# Side-chain replacements in a minibinder against MerR

The target is MerR from Pseudonocardiales: MTAYDVTVSREDNLWVAVVDGLAPAATDVEHFADLETEVRDLISGLTESDPDDFALRWHYLVGGEDVTEQIQRVLALESELRELQAARDRARNEAVSTLLKAGASQRAIGDVLNLSHQRVNQLINH

The starting minibinder is: SFFERELGKFLRRVYYLPRLAPEKLQEMFDGLSSGRYTEEDVLEYIDQVRSNYEKLAAAFIRRVQ

Computed backbone of the complex, before any changes:
Amino acid sequence: MTAYDVTVSREDNLWVAVVDGLAPAATDVEHFADLETEVRDLISGLTESDPDDFALRWHYLVGGEDVTEQIQRVLALESELRELQAARDRARNEAVSTLLKAGASQRAIGDVLNLSHQRVNQLINH
Amino acid sequence: SFFERELGKFLRRVYYLPRLAPEKLQEMFDGLSSGRYTEEDVLEYIDQVRSNYEKLAAAFIRRVQ
Repeated sequence: MTAYDVTVSREDNLWVAVVDGLAPAATDVEHFADLETEVRDLISGLTESDPDDFALRWHYLVGGEDVTEQIQRVLALESELRELQAARDRARNEAVSTLLKAGASQRAIGDVLNLSHQRVNQLINH
Repeated sequence: SFFERELGKFLRRVYYLPRLAPEKLQEMFDGLSSGRYTEEDVLEYIDQVRSNYEKLAAAFIRRVQ
């Protein structure tokens, strides 16, 4: 699987991403969260490949300092948190379904799951 | 609009090509005497800069049609 090194820096209120290699290429975004999508779009256009068919290695430079490890640690933790929250939501929905089938009232369901009546009602009625 | 957003992306991406190329070409020039870079390396890089412009233009045209 092809991998590209991408160096990110801050310029004029923009995040600028430079794709390393023999072929110079760069793009920019106003918001950090948009970086990956725009870099994949850039590389996809230059290589005529699917945006998901390659790997990216990120390098972050802020104020002339390489802060890659610090940023990547935070981003990895944020990703793990989002996955854990999704798993909790799935488990909670399954528990509500199970308790309803067992004949539990909405009040009993809220007591077990430590949820408000309104929140239980939302989970039951979608 | 979609057209204006895509044109803006294209212009910014094309804008970066002449900013990046002179720095790399200067590096290659400095390395010619030591053999770190060859004349072929320089020619290939210049051709790649040209090719990148053509590919960016083609991608933009395809997206807005």

All structures and binding effects here are computed rather than measured, and may be mistaken.

## Glutamine in place of Asn52

In the binder's second helix, Asn52 hydrogen-bonds to the backbone of target Pro24 and rests against target Leu46. With glutamine, predicted binding is essentially unchanged, so the starting design remains the reference, the best design so far. The longer amide also reaches the backbone of target Leu22 but leaves Leu46, perhaps an even trade.

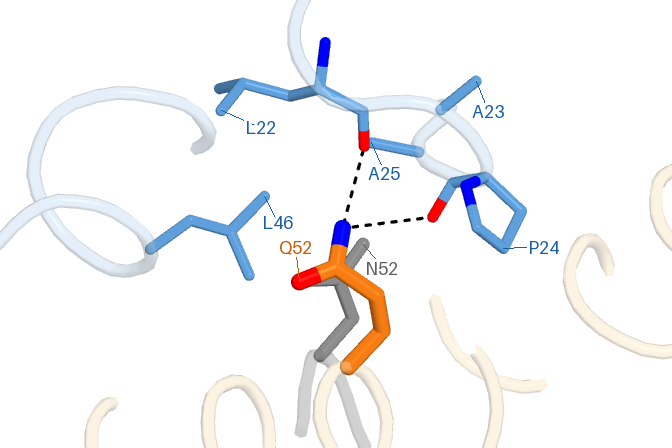
Glutamine (orange) replaces binder Asn52 (gray) near target Leu22, Pro24 and Leu46 (blue). In every panel, a dashed line is a polar contact in that particular model; the description keeps to bonds found in a majority of the models.

## Alanine in place of Ser33, lysine in place of Arg50 and Arg63

Of these binder residues, only Arg63 in the second helix steadily contacts the target, through a salt bridge to its Asp41. Predicted affinity increases, and this variant becomes the reference. Lys63 keeps the bridge, Ala33 and Lys50 make no lasting contact, and binder Tyr45 now meets target Ala23. No single replacement can be credited.

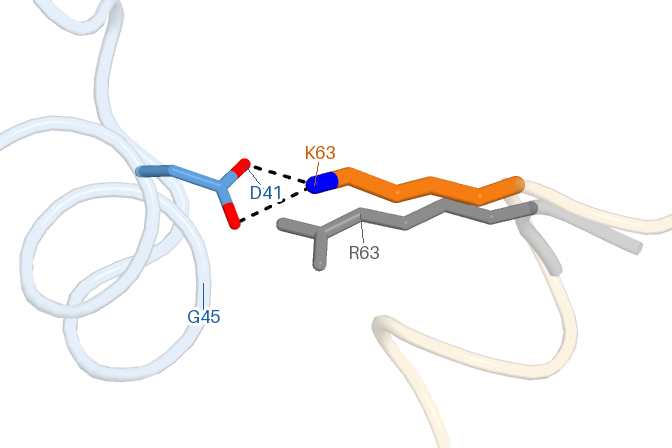
Lysine replaces binder Arg63 near target Asp41 and Gly45.

## Phenylalanine in place of Leu20

Leu20, in the binder's first helix, nestles against target Val18, Pro24 and Ala25. Phenylalanine is predicted to weaken binding greatly. The ring finds no steady contact here, suggesting that this nonpolar patch suits leucine's smaller, branched shape.

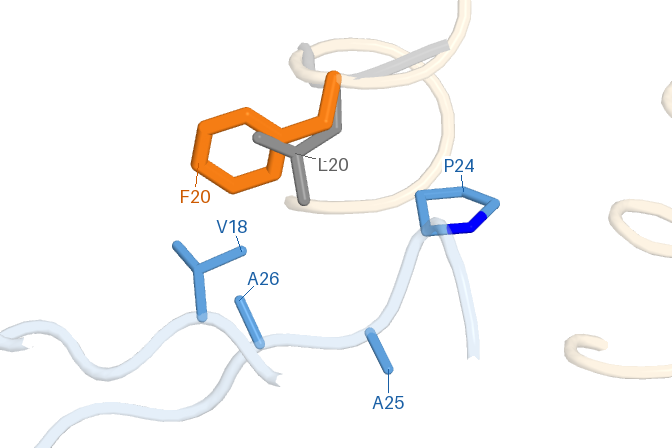
Phenylalanine replaces binder Leu20 near target Val18, Pro24 and Ala25.

## Alanine in place of Arg13, valine in place of Ala59, isoleucine in place of Arg62

From the binder's first helix, Arg13 forms salt bridges with target Glu38 and Asp41, hydrogen-bonds to Thr27 and the Glu38 backbone, and lies against Leu42. Binder Ala59 touches target Gly45, while binder Arg62 grazes Gly45 and Glu48. Predicted binding is far weaker, and no reliable bound arrangement emerges. Losing the arginine's network is a plausible cause, though not isolated.

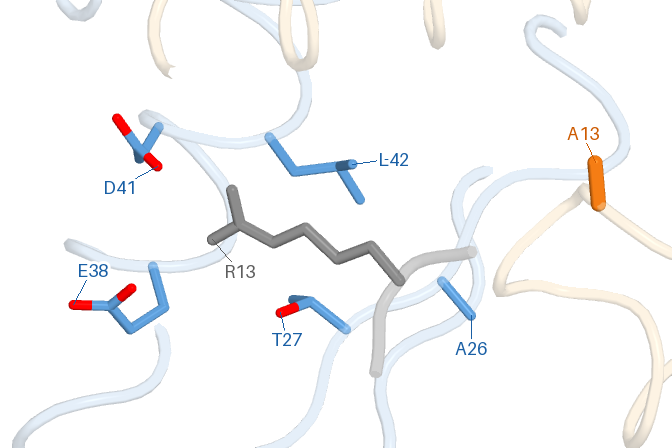
Alanine replaces binder Arg13, overlaid on the reference pose near target Thr27, Glu38 and Asp41.

## Tyrosine in place of Arg13, lysine in place of Leu17, arginine in place of Lys63

Binder Arg13 and Lys63 both pair with target Asp41, and binder Leu17 touches target Pro24. The replacements are predicted to destabilize the complex severely, leaving the binder's placement uncertain. Arginine served at position 63 in the starting design, so suspicion falls on the other two.

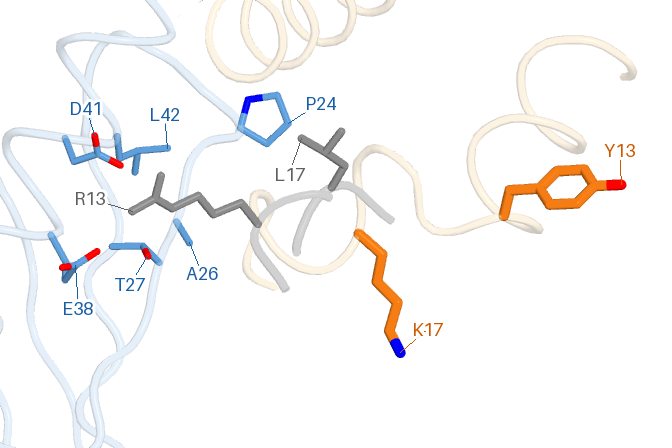
Tyrosine and lysine replace binder Arg13 and Leu17, overlaid on the reference pose near target Pro24, Glu38 and Asp41.

## Histidine in place of Tyr45

Tyr45, in the binder's second helix, covers Ala23 and Pro24 in a target loop. Predicted affinity decreases sharply with histidine. The smaller, more polar ring only brushes these residues and probably buries too little of the loop.

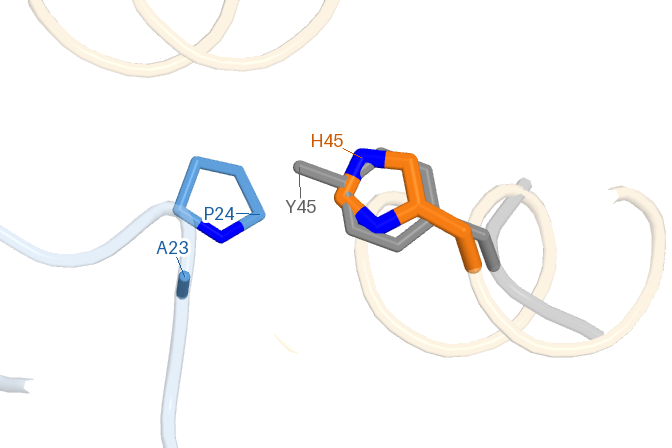
Histidine replaces binder Tyr45 beside target Ala23 and Pro24.

## Tryptophan in place of Arg13

This variant changes only binder Arg13, the partner of target Thr27, Glu38 and Asp41. Predicted binding is much weaker. Tryptophan leans on target Asp41 and Leu42 without the arginine's polar bonds, and binder Lys9 loses its bridge to Glu38. Bulk apparently cannot substitute for charge pairing.

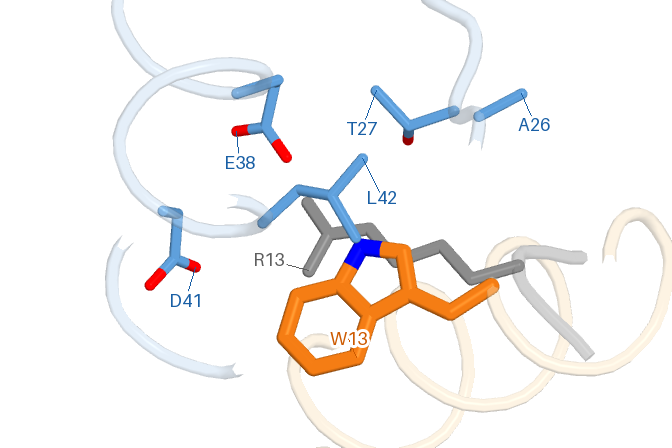
Tryptophan replaces binder Arg13 near target Glu38, Asp41 and Leu42.

## Tyrosine in place of Arg13

Tyrosine alone now replaces the binder arginine that bridges target Glu38 and Asp41. It is predicted to weaken binding greatly. It still touches target Thr27 and Leu42 and hydrogen-bonds to Asp41 and the Glu38 backbone, which points to the missing positive charge as a major cost.

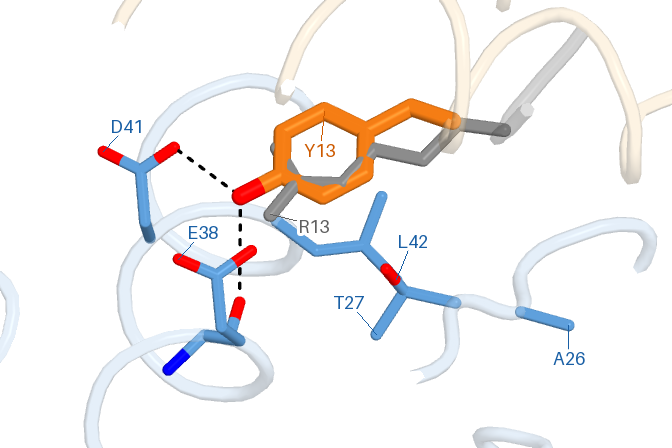
Tyrosine replaces binder Arg13 near target Thr27, Glu38 and Asp41.

## Lysine in place of Pro22

Binder Pro22 lies in the first helix, without steady target contact. Lysine is predicted to strengthen binding and is carried into the new reference. It makes no lasting contact either, so contacts do not explain the gain. Removing proline may steady the helix, or the added charge may suit the acidic target.

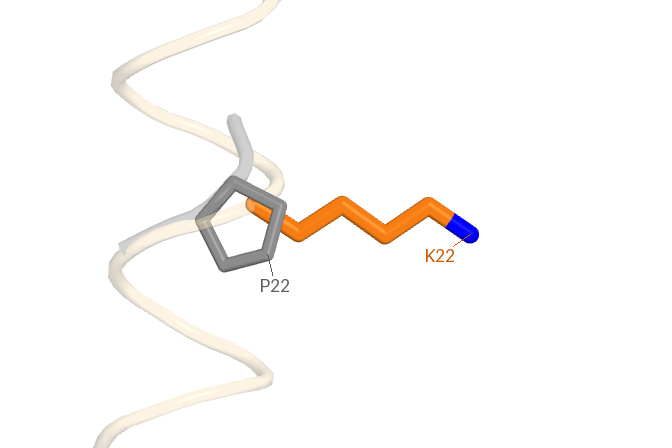
Lysine replaces binder Pro22, with no target residue close enough to show.

## Glutamine in place of Arg13, tyrosine in place of Leu17, lysine in place of Arg19

Binder Arg13 pairs with target Glu38 and Asp41, Leu17 touches target Pro24, and Arg19 pairs with target Glu11. Predicted affinity decreases steeply. Gln13 bonds only to the backbone of target Ala26, Tyr17 reaches target Val16, Ala26 and Asp28, and Lys19 has no steady partner. The lost salt bridges probably outweigh the new contacts.

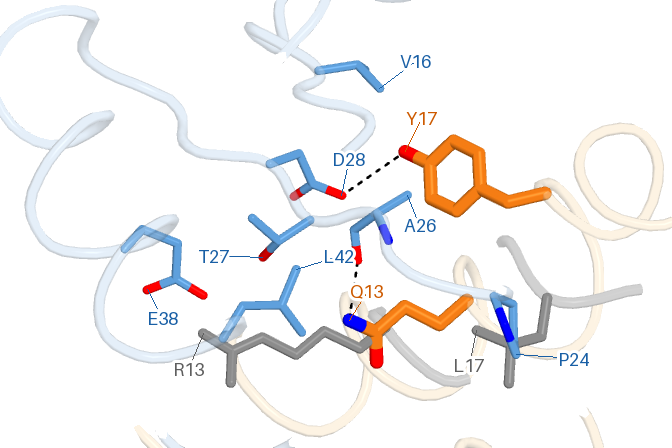
Glutamine and tyrosine replace binder Arg13 and Leu17 near target Val16, Ala26 and Asp28.

## Tryptophan in place of Arg13, with Lys22 present

In the updated reference, binder Arg13 still bridges target Glu38 and Asp41. Tryptophan is predicted to destabilize the complex. It again lies against target Asp41 and Leu42, while binder Lys9 switches from Glu38 to Asp41 and binder Arg12 picks up Glu38. These neighbors may compensate, but only partly.

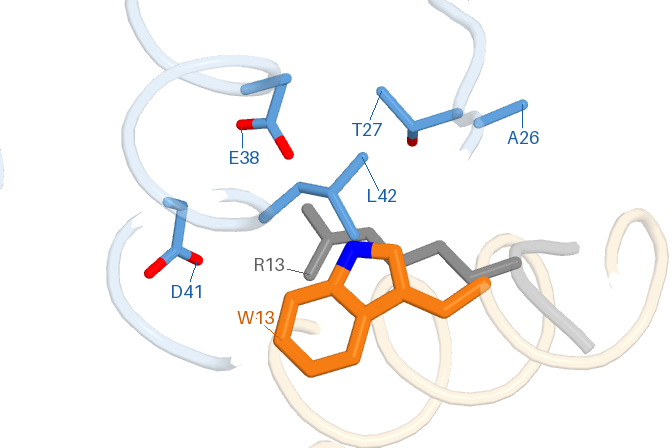
Tryptophan replaces binder Arg13 near target Thr27, Glu38, Asp41 and Leu42.

## Glutamate in place of Arg36

Arg36 sits in a binder loop with no regular target partner. Reversing its charge leaves predicted affinity about the same, and the reference stands. Glutamate also stays out of contact, which likely explains the tolerance.

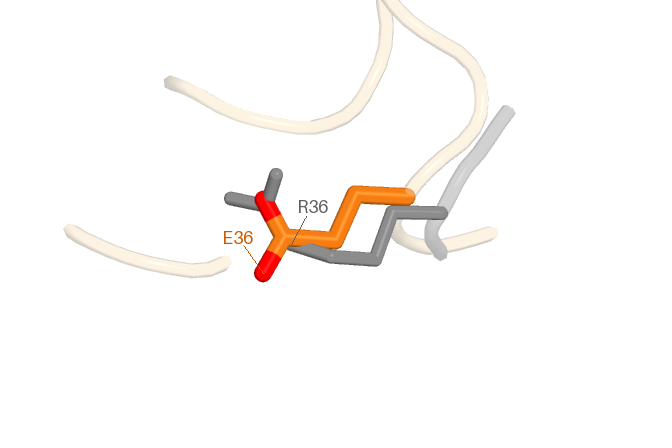
Glutamate replaces binder Arg36, with no target residue near enough to draw.

## Asparagine in place of Tyr16

Tyr16, in the binder's first helix, spans target strand residues Val16, Ala26, Thr27 and Asp28, hydrogen-bonding to the last. With asparagine, predicted binding is far weaker. Only the Ala26 contact survives, presumably because the short amide can neither cover the strands nor reach Asp28.

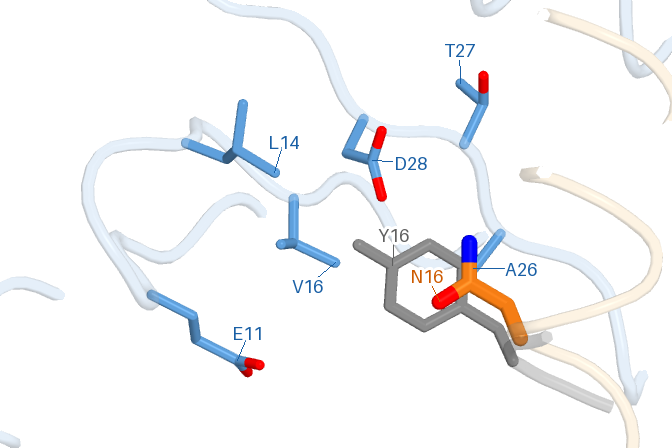
Asparagine replaces binder Tyr16 near target Val16, Ala26 and Asp28.

## Valine in place of Leu17

Binder Leu17 rests on target Pro24. Valine makes little difference to predicted binding and is not kept. It only skims the proline, suggesting that close packing from this position is dispensable.

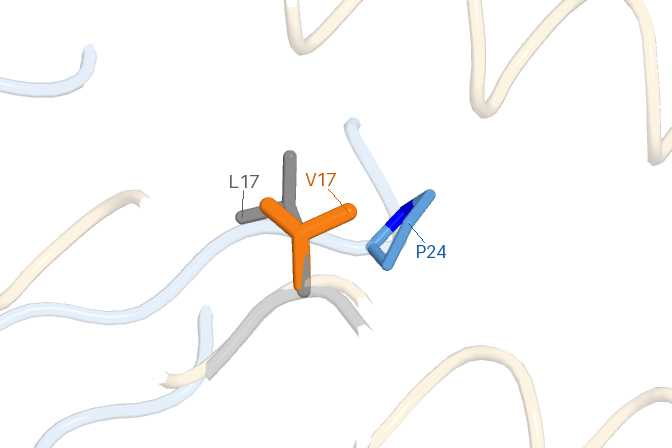
Valine replaces binder Leu17 beside target Pro24.

## Tyrosine in place of Lys55, arginine in place of Leu56, isoleucine in place of Lys63

In the binder's second helix, Lys55 and Leu56 contact target Leu46, and Lys63 pairs with target Asp41. Together the replacements are predicted to weaken binding severely, and the binder cannot be placed reliably. Charge beside nonpolar Leu46, crowding or the forfeited salt bridge could each contribute.

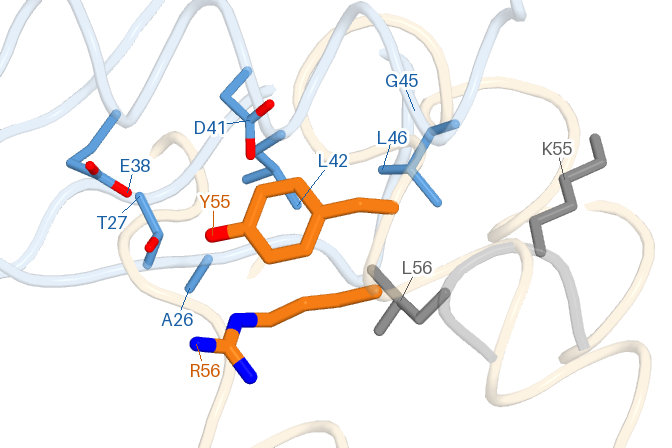
Tyrosine and arginine replace binder Lys55 and Leu56, overlaid on the reference pose near target Leu42 and Leu46.

## Asparagine in place of Leu56

Binder Leu56 sits against target Leu46. Predicted affinity holds roughly level with asparagine, and the reference is retained. Asn56 grazes target Leu42 and Leu46, while binder Lys9 and Arg13 lose target Glu38 and Thr27, respectively. New contacts from binder Arg62 to target Gly45 and Glu48 may offset this.

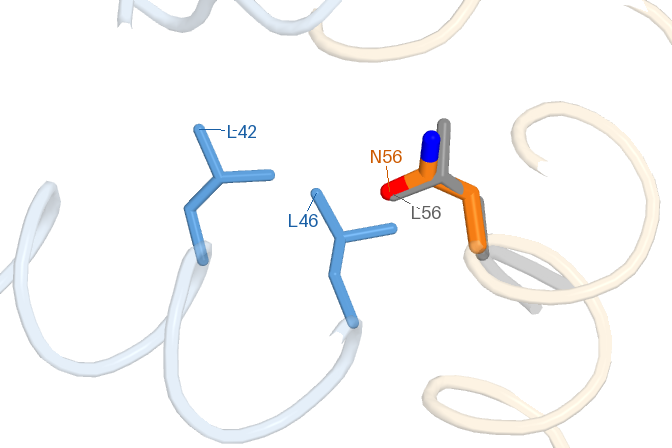
Asparagine replaces binder Leu56 near target Leu42 and Leu46.

## Lysine in place of Arg13, glutamate in place of Arg19, valine in place of Leu56

Binder Arg13 engages target Thr27, Glu38 and Asp41, Arg19 pairs with target Glu11, and Leu56 meets target Leu46. Predicted binding is much weaker. Val56 preserves its contact, but Lys13 holds only target Asp41 and Leu42, and Glu19 loses Glu11. Lysine's sparser bonding and the charge reversal are both plausible causes.

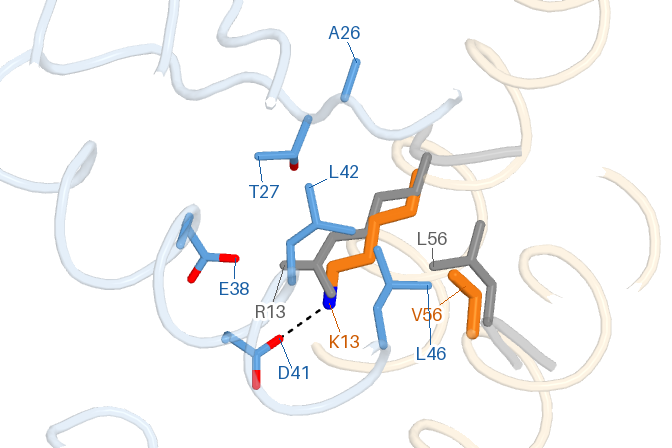
Lysine and valine replace binder Arg13 and Leu56 near target Asp41, Leu42 and Leu46.

## Asparagine in place of Tyr16, phenylalanine in place of Leu56, aspartate in place of Ala59

Binder Tyr16 covers the target strands, while Leu56 and Ala59 touch target Leu46 and Gly45, respectively. This combination is predicted to destabilize the complex greatly, and yields no dependable bound structure. Asn16 was very costly alone and may suffice to explain the result.

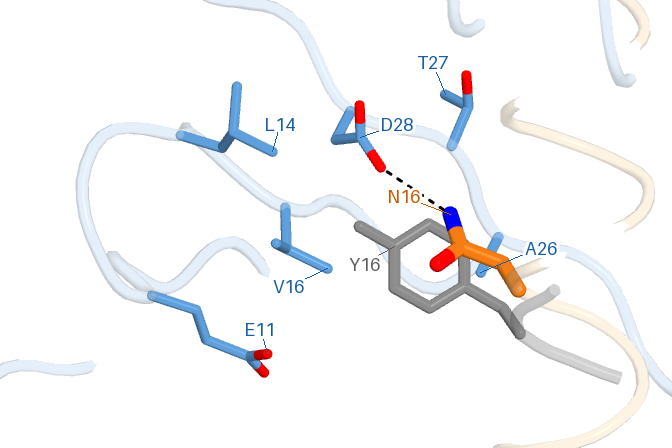
Asparagine replaces binder Tyr16 near target Val16, Thr27 and Asp28.

## Histidine in place of Arg13, isoleucine in place of Tyr16, phenylalanine in place of Leu20

These binder residues contact, respectively, the target's Glu38 and Asp41, its strands around Asp28, and its Val18 patch. Predicted affinity decreases sharply. All three new side chains touch the target, with Phe20 now against its Val16, Val18 and Ala26. Packing apparently cannot make up for the arginine's lost salt bridges and the tyrosine's lost hydrogen bond.

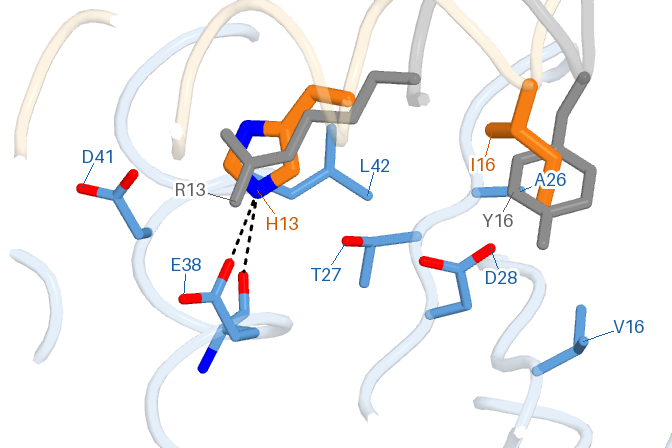
Histidine and isoleucine replace binder Arg13 and Tyr16 near target Thr27, Asp28 and Asp41.

## The final design and what MerR favors

The best design carries lysine in place of Pro22, Arg50 and Arg63, and alanine in place of Ser33. Its predicted binding is far stronger than the starting design's.

Its sequence is: SFFERELGKFLRRVYYLPRLAKEKLQEMFDGLASGRYTEEDVLEYIDQVKSNYEKLAAAFIRKVQ

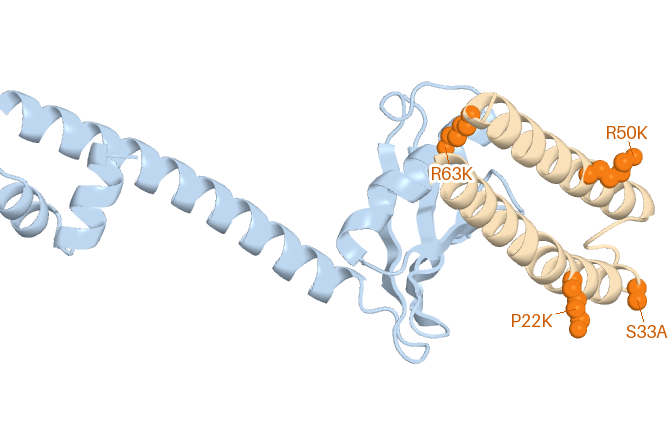
The final complex shows the target in pale blue and the binder in pale orange, with changed side chains as orange spheres.

The predictions favor an interface carried by four binder positions: arginine at 13 for target Glu38 and Asp41, tyrosine at 16 for the strands and target Asp28, leucine at 20 for the patch around target Val18, and tyrosine at 45 for target Pro24. They also favor lysine over proline at binder position 22. Positive residues at binder positions 9, 12, 19 and 63 meet target carboxylates, although their individual value is not isolated.

The binder tolerates Val17, Glu36, Gln52 and Asn56 individually, without predicted gain. The predictions argue against giving up Arg13, exchanging either key tyrosine for a smaller polar residue, or enlarging Leu20 to phenylalanine.